Target: acyl carrier protein from Pseudomonadota, possibly one domain of it: MSPVSQILSDSLATILENVSTETPIEFNSDTNILDFVDSFAIVDLLLETEGRLETEFGRYVPLADDTIFDAEKSPLRKWSTWISYVESRLAE
Starting binder, a minibinder of 89 residues: SEEAEEEARRYVRLYKTDPKEFKELLEDLLRRFLKAEGLDPDLADQEALEKMREGPGPPRAFLEAMDSLDAEAFEKGTVNLLEWIEENQ

Here is the predicted structure of the unmutated complex.
């Protein structure tokens, strides 16, 4: 598992502790993150993820974008596209 | 009102560009809602959100608009919530 994939998994797990642990989350490449988080939690996920990425890579990589908050285009609709989105922002 | 519309535009701009500042604005809005309902303004975010979901139409509609992931709906929902708060102070 890449460091990015591990950071993203840890970030999501942290956010989900704040919501509920009653529903187990099965992560695969097709998992839709939006099924498990509301918009308030999306904001927290961005902040948690940005903080962990800064710690790992030593620089701030902003993740906010119009597409994240778009029901049809959001990379959060699929675990694999979320990973790819973050890797793309790191390569910028 | 013009003030509510101006404030709502700030929310829409920030949720696209600055999640830290947006989070601060959301938490301020939650405190204003709690005060308007006569509730403890220091409730945790998840408790405040639950009170909004259980409460009157405009606070509940605001959360639904934000969760729709549609900027136009979010702006309108924010204006309506801000005006509702103003009327219930």
């Amino acid at each position: 598992m890449s460091p990015v994939s591990q950071i993203l998994s840890d970030s999501l797990a942290t956010i989900l502790e704040n919501v509920s642990t009653e529903t187990p989350i099965e992560f695969n490449s097709d998992t839709n993150i939006l099924d498990f988080v509301d918009s308030f939690a999306i904001v927290d996920l961005l902040l948690e993820t940005e903080g962990r990425l800064e710690t790992e890579f030593g620089r701030y990589v902003p993740l906010a974008d119009d597409t994240i908050f778009d029901a049809e285009k959001s990379p959060l609709r699929k675990w694999s596209t979320w990973i790819s989105y973050v890797e793309s922002r790191l390569a910028e | 009102s013009e003030e509510a519309e101006e404030e709502a535009r700030r929310y829409v701009r920030l949720y696209k560009t600055d999640p830290k500042e947006f989070k601060e604005l959301l938490e301020d809005l939650l405190r204003r809602f709690l005060k308007a309902e006569g509730l403890d303004p220091d409730l945790a975010d998840q408790e405040a959100l639950e009170k909004m979901r259980e409460g009157p139409g405009p606070p509940r509609a605001f959360l639904e608009a934000m969760d729709s992931l549609d900027a136009e709906a979010f702006e309108k929902g924010t204006v309506n919530l801000l005006e509702w708060i103003e009327e219930n102070q």

Every structure and every binding outcome described here is computed, not measured in a laboratory.

What happens to the starting binder when K23A and L26M are made together, both on its helix 2?

Result: The predicted effect is strongly negative, so the starting design remains the running best. There, binder Lys23 packs against target Phe40, Val43 and Leu47 and forms a salt bridge with target Asp44, while binder Leu26 packs on Phe40. The variant has no reliable predicted placement on the target, so its new contacts cannot be read. Alanine has no charge to pair with Asp44, which may contribute, but the two substitutions are not separated.

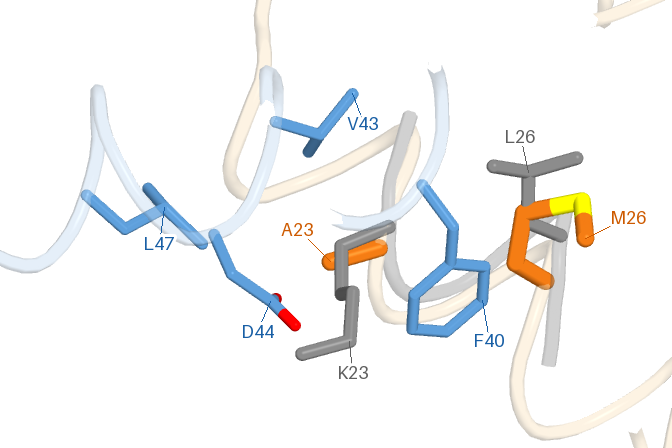
Close-up of K23A and L26M, with old side chains gray, new ones orange and target residues Phe40, Val43, Asp44 and Leu47 blue. Each close-up shows one of several predicted models, with close polar atoms joined by dashes; the text follows the consensus of the predictions, so the two can differ.

How does the starting binder respond to K23F on helix 2 plus D70Y in the loop after helix 4?

Result: Predicted binding is far weaker, and the running best is unchanged. Binder Lys23 again gives up its salt bridge with target Asp44 and its packing on Phe40, Val43 and Leu47. Binder Asp70 has little to lose, being only marginally near target Phe69. No dependable pose emerges for the variant. Phenylalanine is large and greasy but uncharged, so the missing charge is one plausible factor; D70Y may also matter.

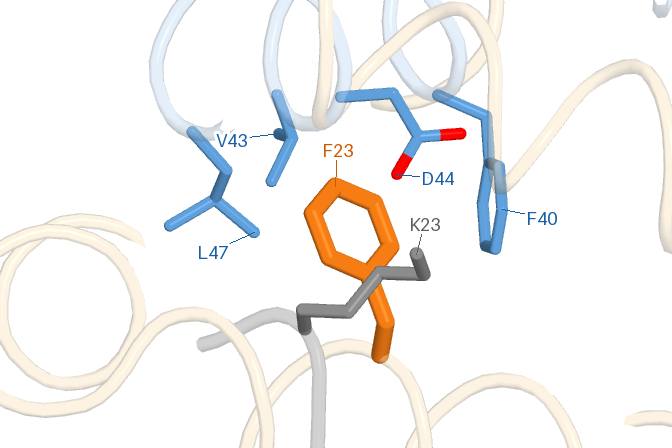
Close-up of K23F, laid onto the earlier design's pose, with target residues Phe40, Val43, Asp44 and Leu47.

What do two phenylalanines do, M66F on helix 4 and L69F in the loop that follows?

Result: A large predicted gain, and this variant becomes the running best. Binder residue 66 keeps its backbone hydrogen bond to target Ser39 and its packing there, and as phenylalanine it also reaches target Phe40. Binder residue 69 keeps target Phe69, Asp70 and Ala71 and adds Leu34 and Ile42. The larger aromatic side chains probably bury more nonpolar surface, though the pair cannot be split into individual contributions.

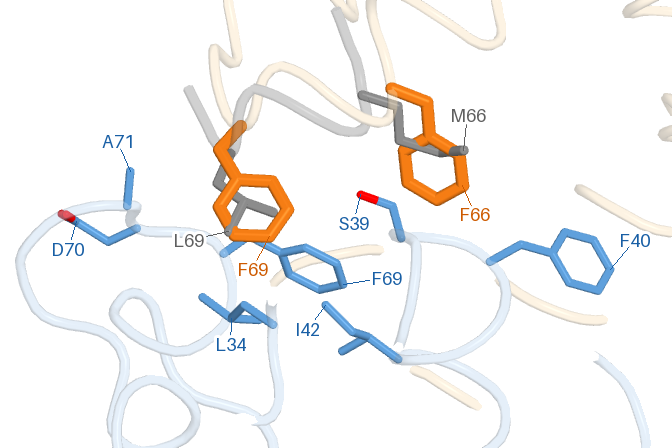
Close-up of M66F and L69F, with target residues Leu34, Ser39, Phe40, Ile42, Phe69, Asp70 and Ala71.

Can the running best take K16L on helix 1 together with D67H on helix 4?

Result: The pair is predicted to be very harmful and is not carried forward. Binder Lys16 sits at the edge of target Ala64, Asp65 and Asp66. Binder Asp67 hydrogen-bonds to both the side chain and the backbone of target Ser39, despite lying near the like-charged Asp38. The variant yields no trustworthy pose. Leucine removes a positive charge beside acidic residues, a possible cost, but the share of each substitution is unknown.

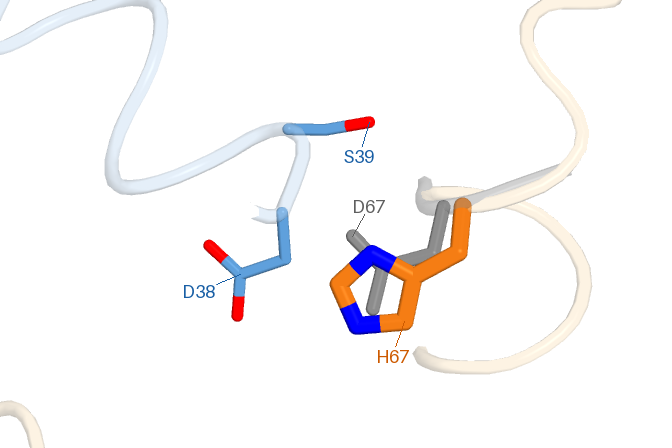
Close-up of D67H, with target residues Asp38 and Ser39.

What follows from P19L on helix 2 combined with F66H on helix 4?

Result: Predicted binding drops sharply, and the running best stands. Leu19 keeps the old proline's packing on target Leu46, Leu47 and Ala64 and adds Val43. His66 still packs on target Ser39 and Phe40 and hydrogen-bonds to Ser39. Elsewhere, binder Lys23 loses Val43, Leu30 loses Phe40, and binder Phe69 trades Leu34 for Ser39, while Lys16 gains a salt bridge with Asp66. Histidine is more polar than phenylalanine, which may hurt in this nonpolar setting, but P19L is not cleared.

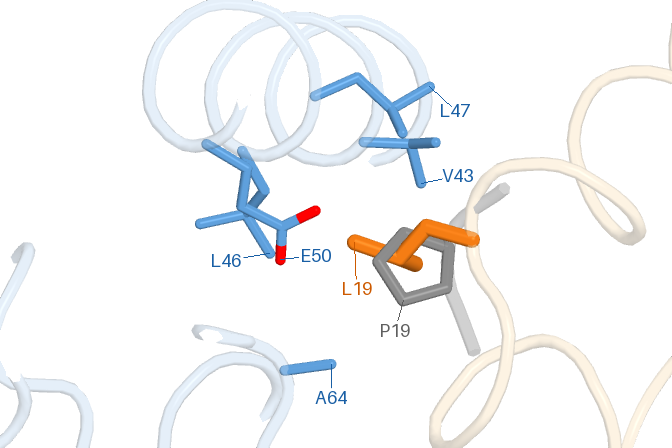
Close-up of P19L, with target residues Val43, Leu46, Leu47, Glu50 and Ala64.

And if position 19 alone changes, by P19A?

Result: The substitution is predicted to be helpful, a clear gain, and it joins the running best. Ala19 still packs on target Leu46 and Leu47 but no longer on Ala64, while binder Lys20 now packs on Leu47. As a single change, it earns the credit itself. The contacts alone don't explain the gain; alanine generally suits a helix better than proline, which may be part of it.

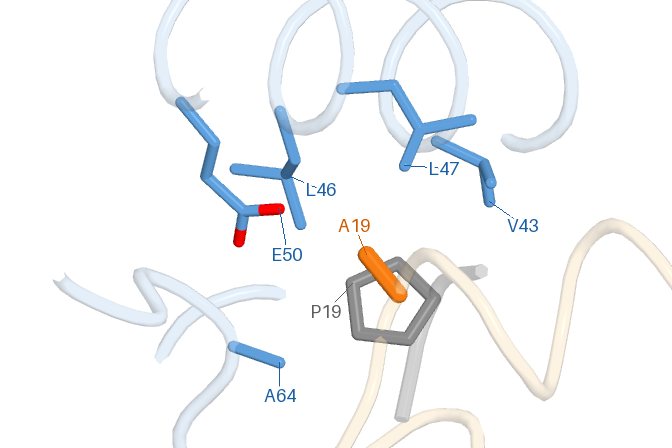
Close-up of P19A, with target residues Val43, Leu46, Leu47, Glu50 and Ala64.

What is the effect of F22N and L26A, both on helix 2?

Result: A large predicted loss, so neither substitution is kept. Asn22 still packs on target Val43, as Phe22 does. Ala26 holds on to target Phe40 but loses the contact with Val43 that Leu26 makes in the running best. Both new side chains are smaller, and asparagine is polar too, so the likely cost is lost nonpolar burial, with no way to divide it between them.

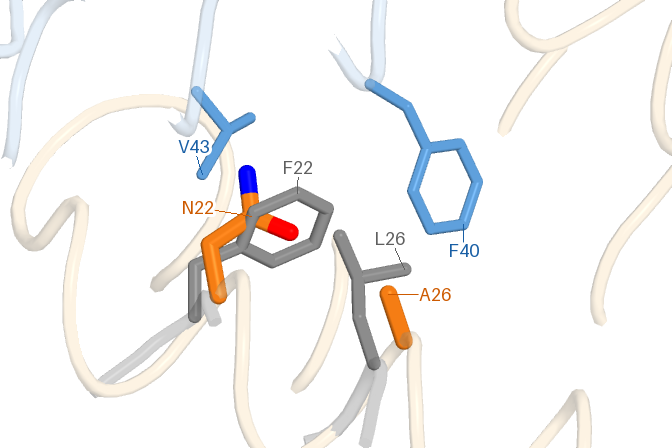
Close-up of F22N and L26A, with target residues Phe40 and Val43.

Does it matter whether helix 2 carries lysine or arginine at position 20, as tested by K20R?

Result: Hardly at all: the substitution is predicted to be harmless, with no real gain, and the running best keeps its lysine. Arg20 retains the packing on target Leu47 and adds Tyr60 and a salt bridge with Glu54, while binder Ala19 loses its contact with Leu47. The positive charge is the same either way, and the extra modelled contacts bring no predicted advantage.

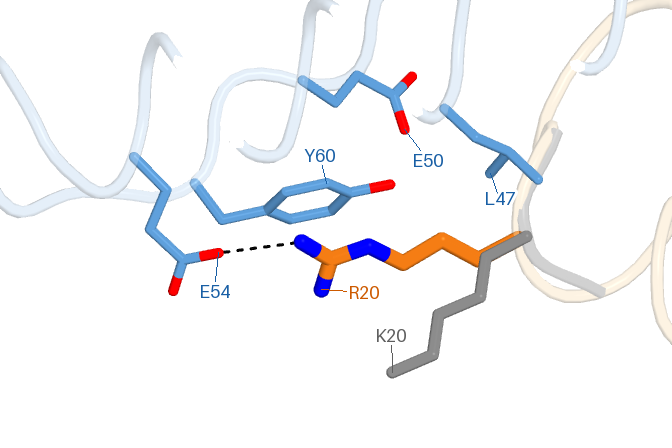
Close-up of K20R, with target residues Leu47, Glu50, Glu54 and Tyr60.

How does the running best fare with K16E on helix 1 and A19G on helix 2?

Result: The predicted effect is strongly negative, and the variant is dropped. Glu16 keeps the backbone-to-backbone hydrogen bond with target Asp65 and the packing on Asp66. Gly19 loses alanine's packing on target Leu46 and Leu47, leaving only marginal proximity to Val43, Leu47 and Ala64. A negative charge beside two aspartates is probably unfavorable, and glycine offers no side chain to pack; either could be responsible.

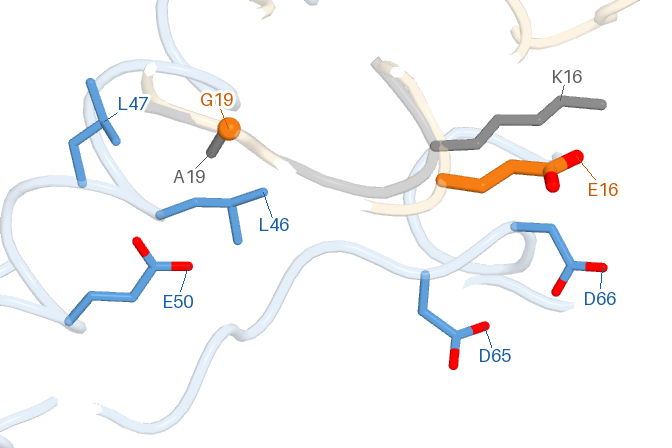
Close-up of K16E and A19G, with target residues Leu46, Leu47, Glu50, Asp65 and Asp66.

What if Y15V on helix 1 is paired with F66Q on helix 4?

Result: Predicted binding is much weaker, leaving the running best in place. Val15 still packs on target Phe69, as Tyr15 does. Gln66 keeps target Ser39 and Phe40 but loses Phe69 and the backbone hydrogen bond to Ser39. Binder Lys20 and Leu30 also lose their packing on Leu47 and Phe40. A polar side chain in place of an aromatic one is a plausible cause, though Y15V remains a possible contributor.

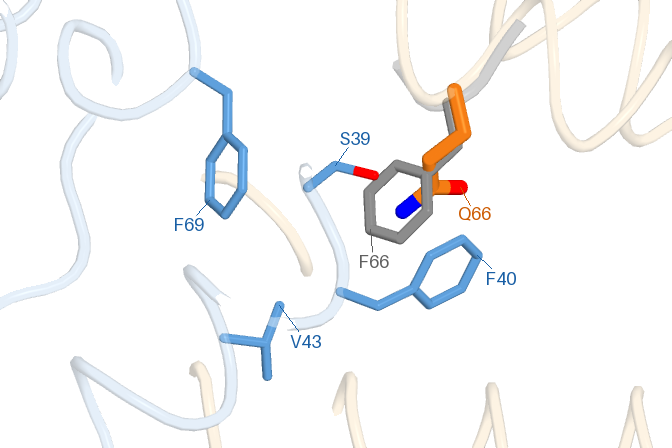
Close-up of F66Q, with target residues Ser39, Phe40, Val43 and Phe69.

Do larger aromatics fit, with A19Y on helix 2 and F66W on helix 4?

Result: Together they are predicted to be very harmful, and the running best is retained. Yet the contacts grow: Tyr19 adds target Val43, Ala64 and Phe69 to Leu46 and Leu47, and Trp66 keeps all of phenylalanine's contacts and adds Val43. Binder Lys20 does lose Leu47. The contact list doesn't account for so large a loss; excess bulk is only a possibility.

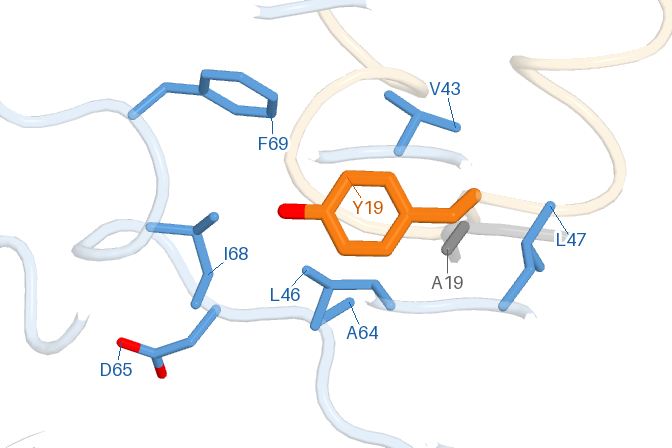
Close-up of A19Y, with target residues Val43, Leu46, Leu47, Ala64, Asp65, Ile68 and Phe69.

What becomes of the running best with L26D on helix 2 and F66W on helix 4?

Result: There is a large predicted loss, and nothing is carried forward. Asp26 still touches target Phe40 but not Val43, while Trp66 again keeps its predecessor's contacts and adds Val43. Binder Leu30 loses Phe40, and Lys20 loses Leu47. A charged aspartate against nonpolar neighbors is a likely problem, but F66W has not been tested alone.

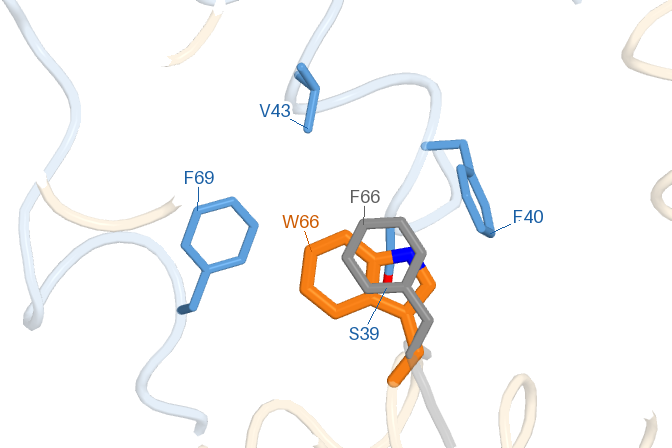
Close-up of F66W, with target residues Ser39, Phe40, Val43 and Phe69.

Would F22Y on helix 2 and F66V on helix 4 serve as well as the two phenylalanines they replace?

Result: No; predicted binding is far weaker, and the running best holds. Tyr22 still packs on target Val43. Val66 loses the backbone hydrogen bond to Ser39 and the packing on Phe69, and is left only at the margin of Ser39 and Phe40. Valine is smaller and not aromatic, which may explain the thinner contact, although F22Y is part of the same variant.

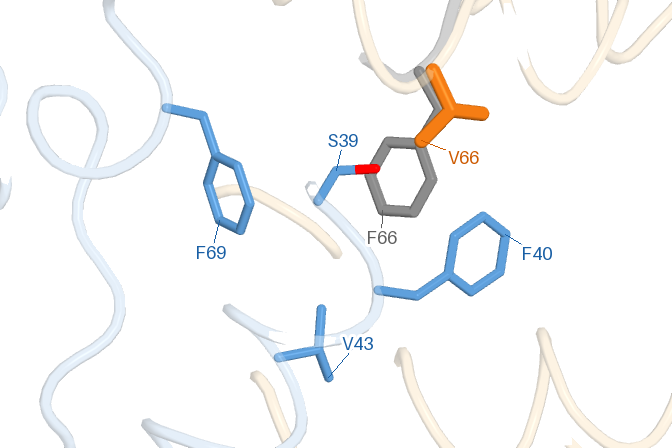
Close-up of F66V, with target residues Ser39, Phe40, Val43 and Phe69.

How does the running best change with Y15S on helix 1 and F69L, which restores the starting leucine in the loop?

Result: The predicted effect is positive, a clear gain, and both substitutions enter the running best. Ser15 still packs on target Phe69. Leu69 gives up target Ile42, keeps Leu34, Phe69, Asp70 and Ala71, and gains a backbone-to-backbone hydrogen bond with Ala71. Binder Phe22 now reaches target Phe69 as well, while Lys20 loses Leu47. Smaller side chains may settle better here, but the credit belongs to the pair.

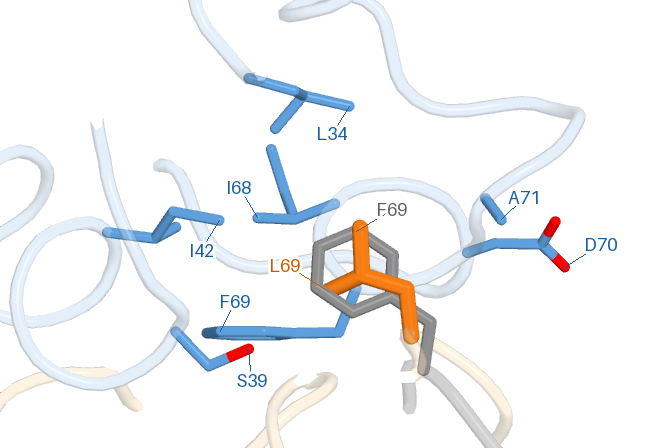
Close-up of F69L, with target residues Leu34, Ser39, Ile42, Ile68, Phe69, Asp70 and Ala71.

What does K16Y alone do on helix 1?

Result: Very little; it is predicted to be harmless but no better, so lysine stays. Tyr16 keeps the backbone-to-backbone hydrogen bond with target Asp65 and the packing on Asp65 and Asp66. With every listed contact preserved, a neutral outcome is unsurprising, and a positive charge does not appear essential at this position.

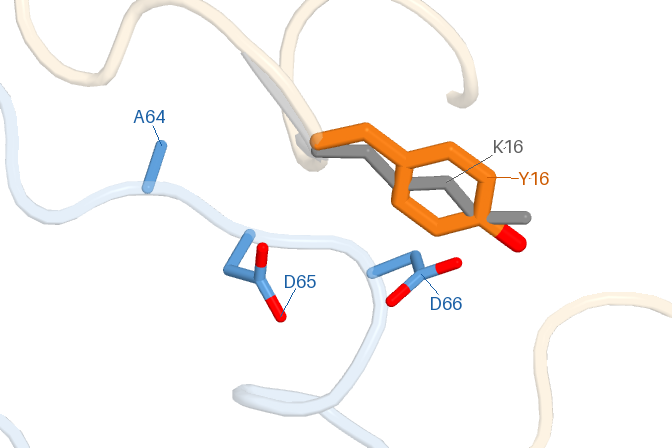
Close-up of K16Y, with target residues Ala64, Asp65 and Asp66.

What happens with L49K on helix 3 and S68N on helix 4?

Result: The pair brings a large predicted loss and is rejected. Leu49 packs on target Phe40 in the running best, and Ser68 lies marginally near Ala71; neither replacement holds a steady contact. The whole pose shifts, and binder Ser15 loses target Phe69 while Asp67 loses its hydrogen bonds to Ser39. Putting a charge where leucine meets an aromatic ring is a plausible cause, with S68N unresolved.

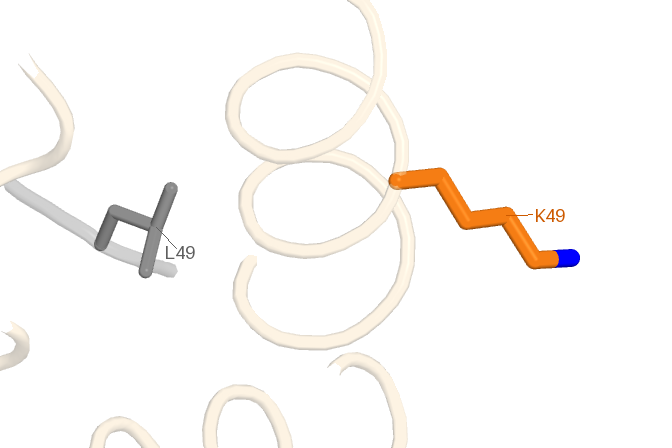
Close-up of L49K, with the old binder laid onto the new pose and no target residue close enough to be drawn.

The overall best is therefore the variant carrying Y15S, P19A and M66F relative to the start, with leucine back at position 69. Its predicted binding is far stronger than the starting design's, and its modelled interface is confident.

Final binder: SEEAEEEARRYVRLSKTDAKEFKELLEDLLRRFLKAEGLDPDLADQEALEKMREGPGPPRAFLEAFDSLDAEAFEKGTVNLLEWIEENQ

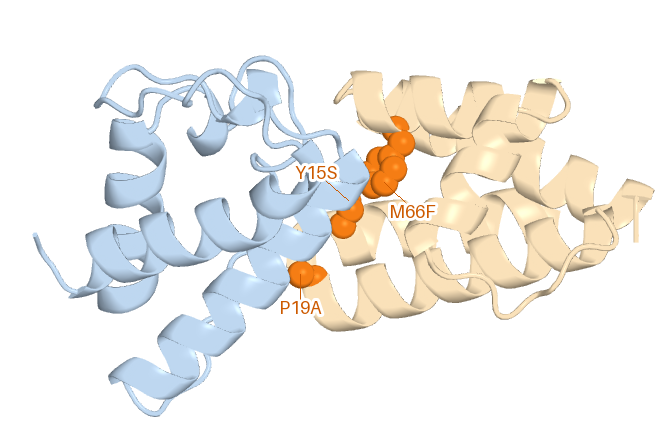
The whole final complex, with the target pale blue, the binder pale orange and side chains that differ from the start as orange spheres.

What, then, does this target want from a binder? The predictions favor a nonpolar face built around target Phe40, Val43, Leu47 and Phe69. Binder Leu26, Leu30 and Leu49 pack on Phe40, and Phe22 packs on Val43 and Phe69. Phenylalanine is the favored choice at position 66: histidine, glutamine, valine and tryptophan all appear in much weaker variants, though always with a partner. Position 19 favors a small alanine, the one preference here shown by a single substitution; glycine, leucine and tyrosine occur only in losing pairs. Leucine at 69 and serine at 15 are favored together, not separately proven.

Polar contacts belong at the rim. The predictions favor keeping Lys23 opposite target Asp44 and Asp67 bonded to Ser39, although neither has been tested alone. Lysine and arginine look interchangeable at position 20, as do lysine and tyrosine at 16. What the predictions advise against is polar or charged side chains in the nonpolar face, and added negative charge near Asp65 and Asp66. More contacts are no guarantee either: some variants gain them and are still predicted to bind no better, or far worse.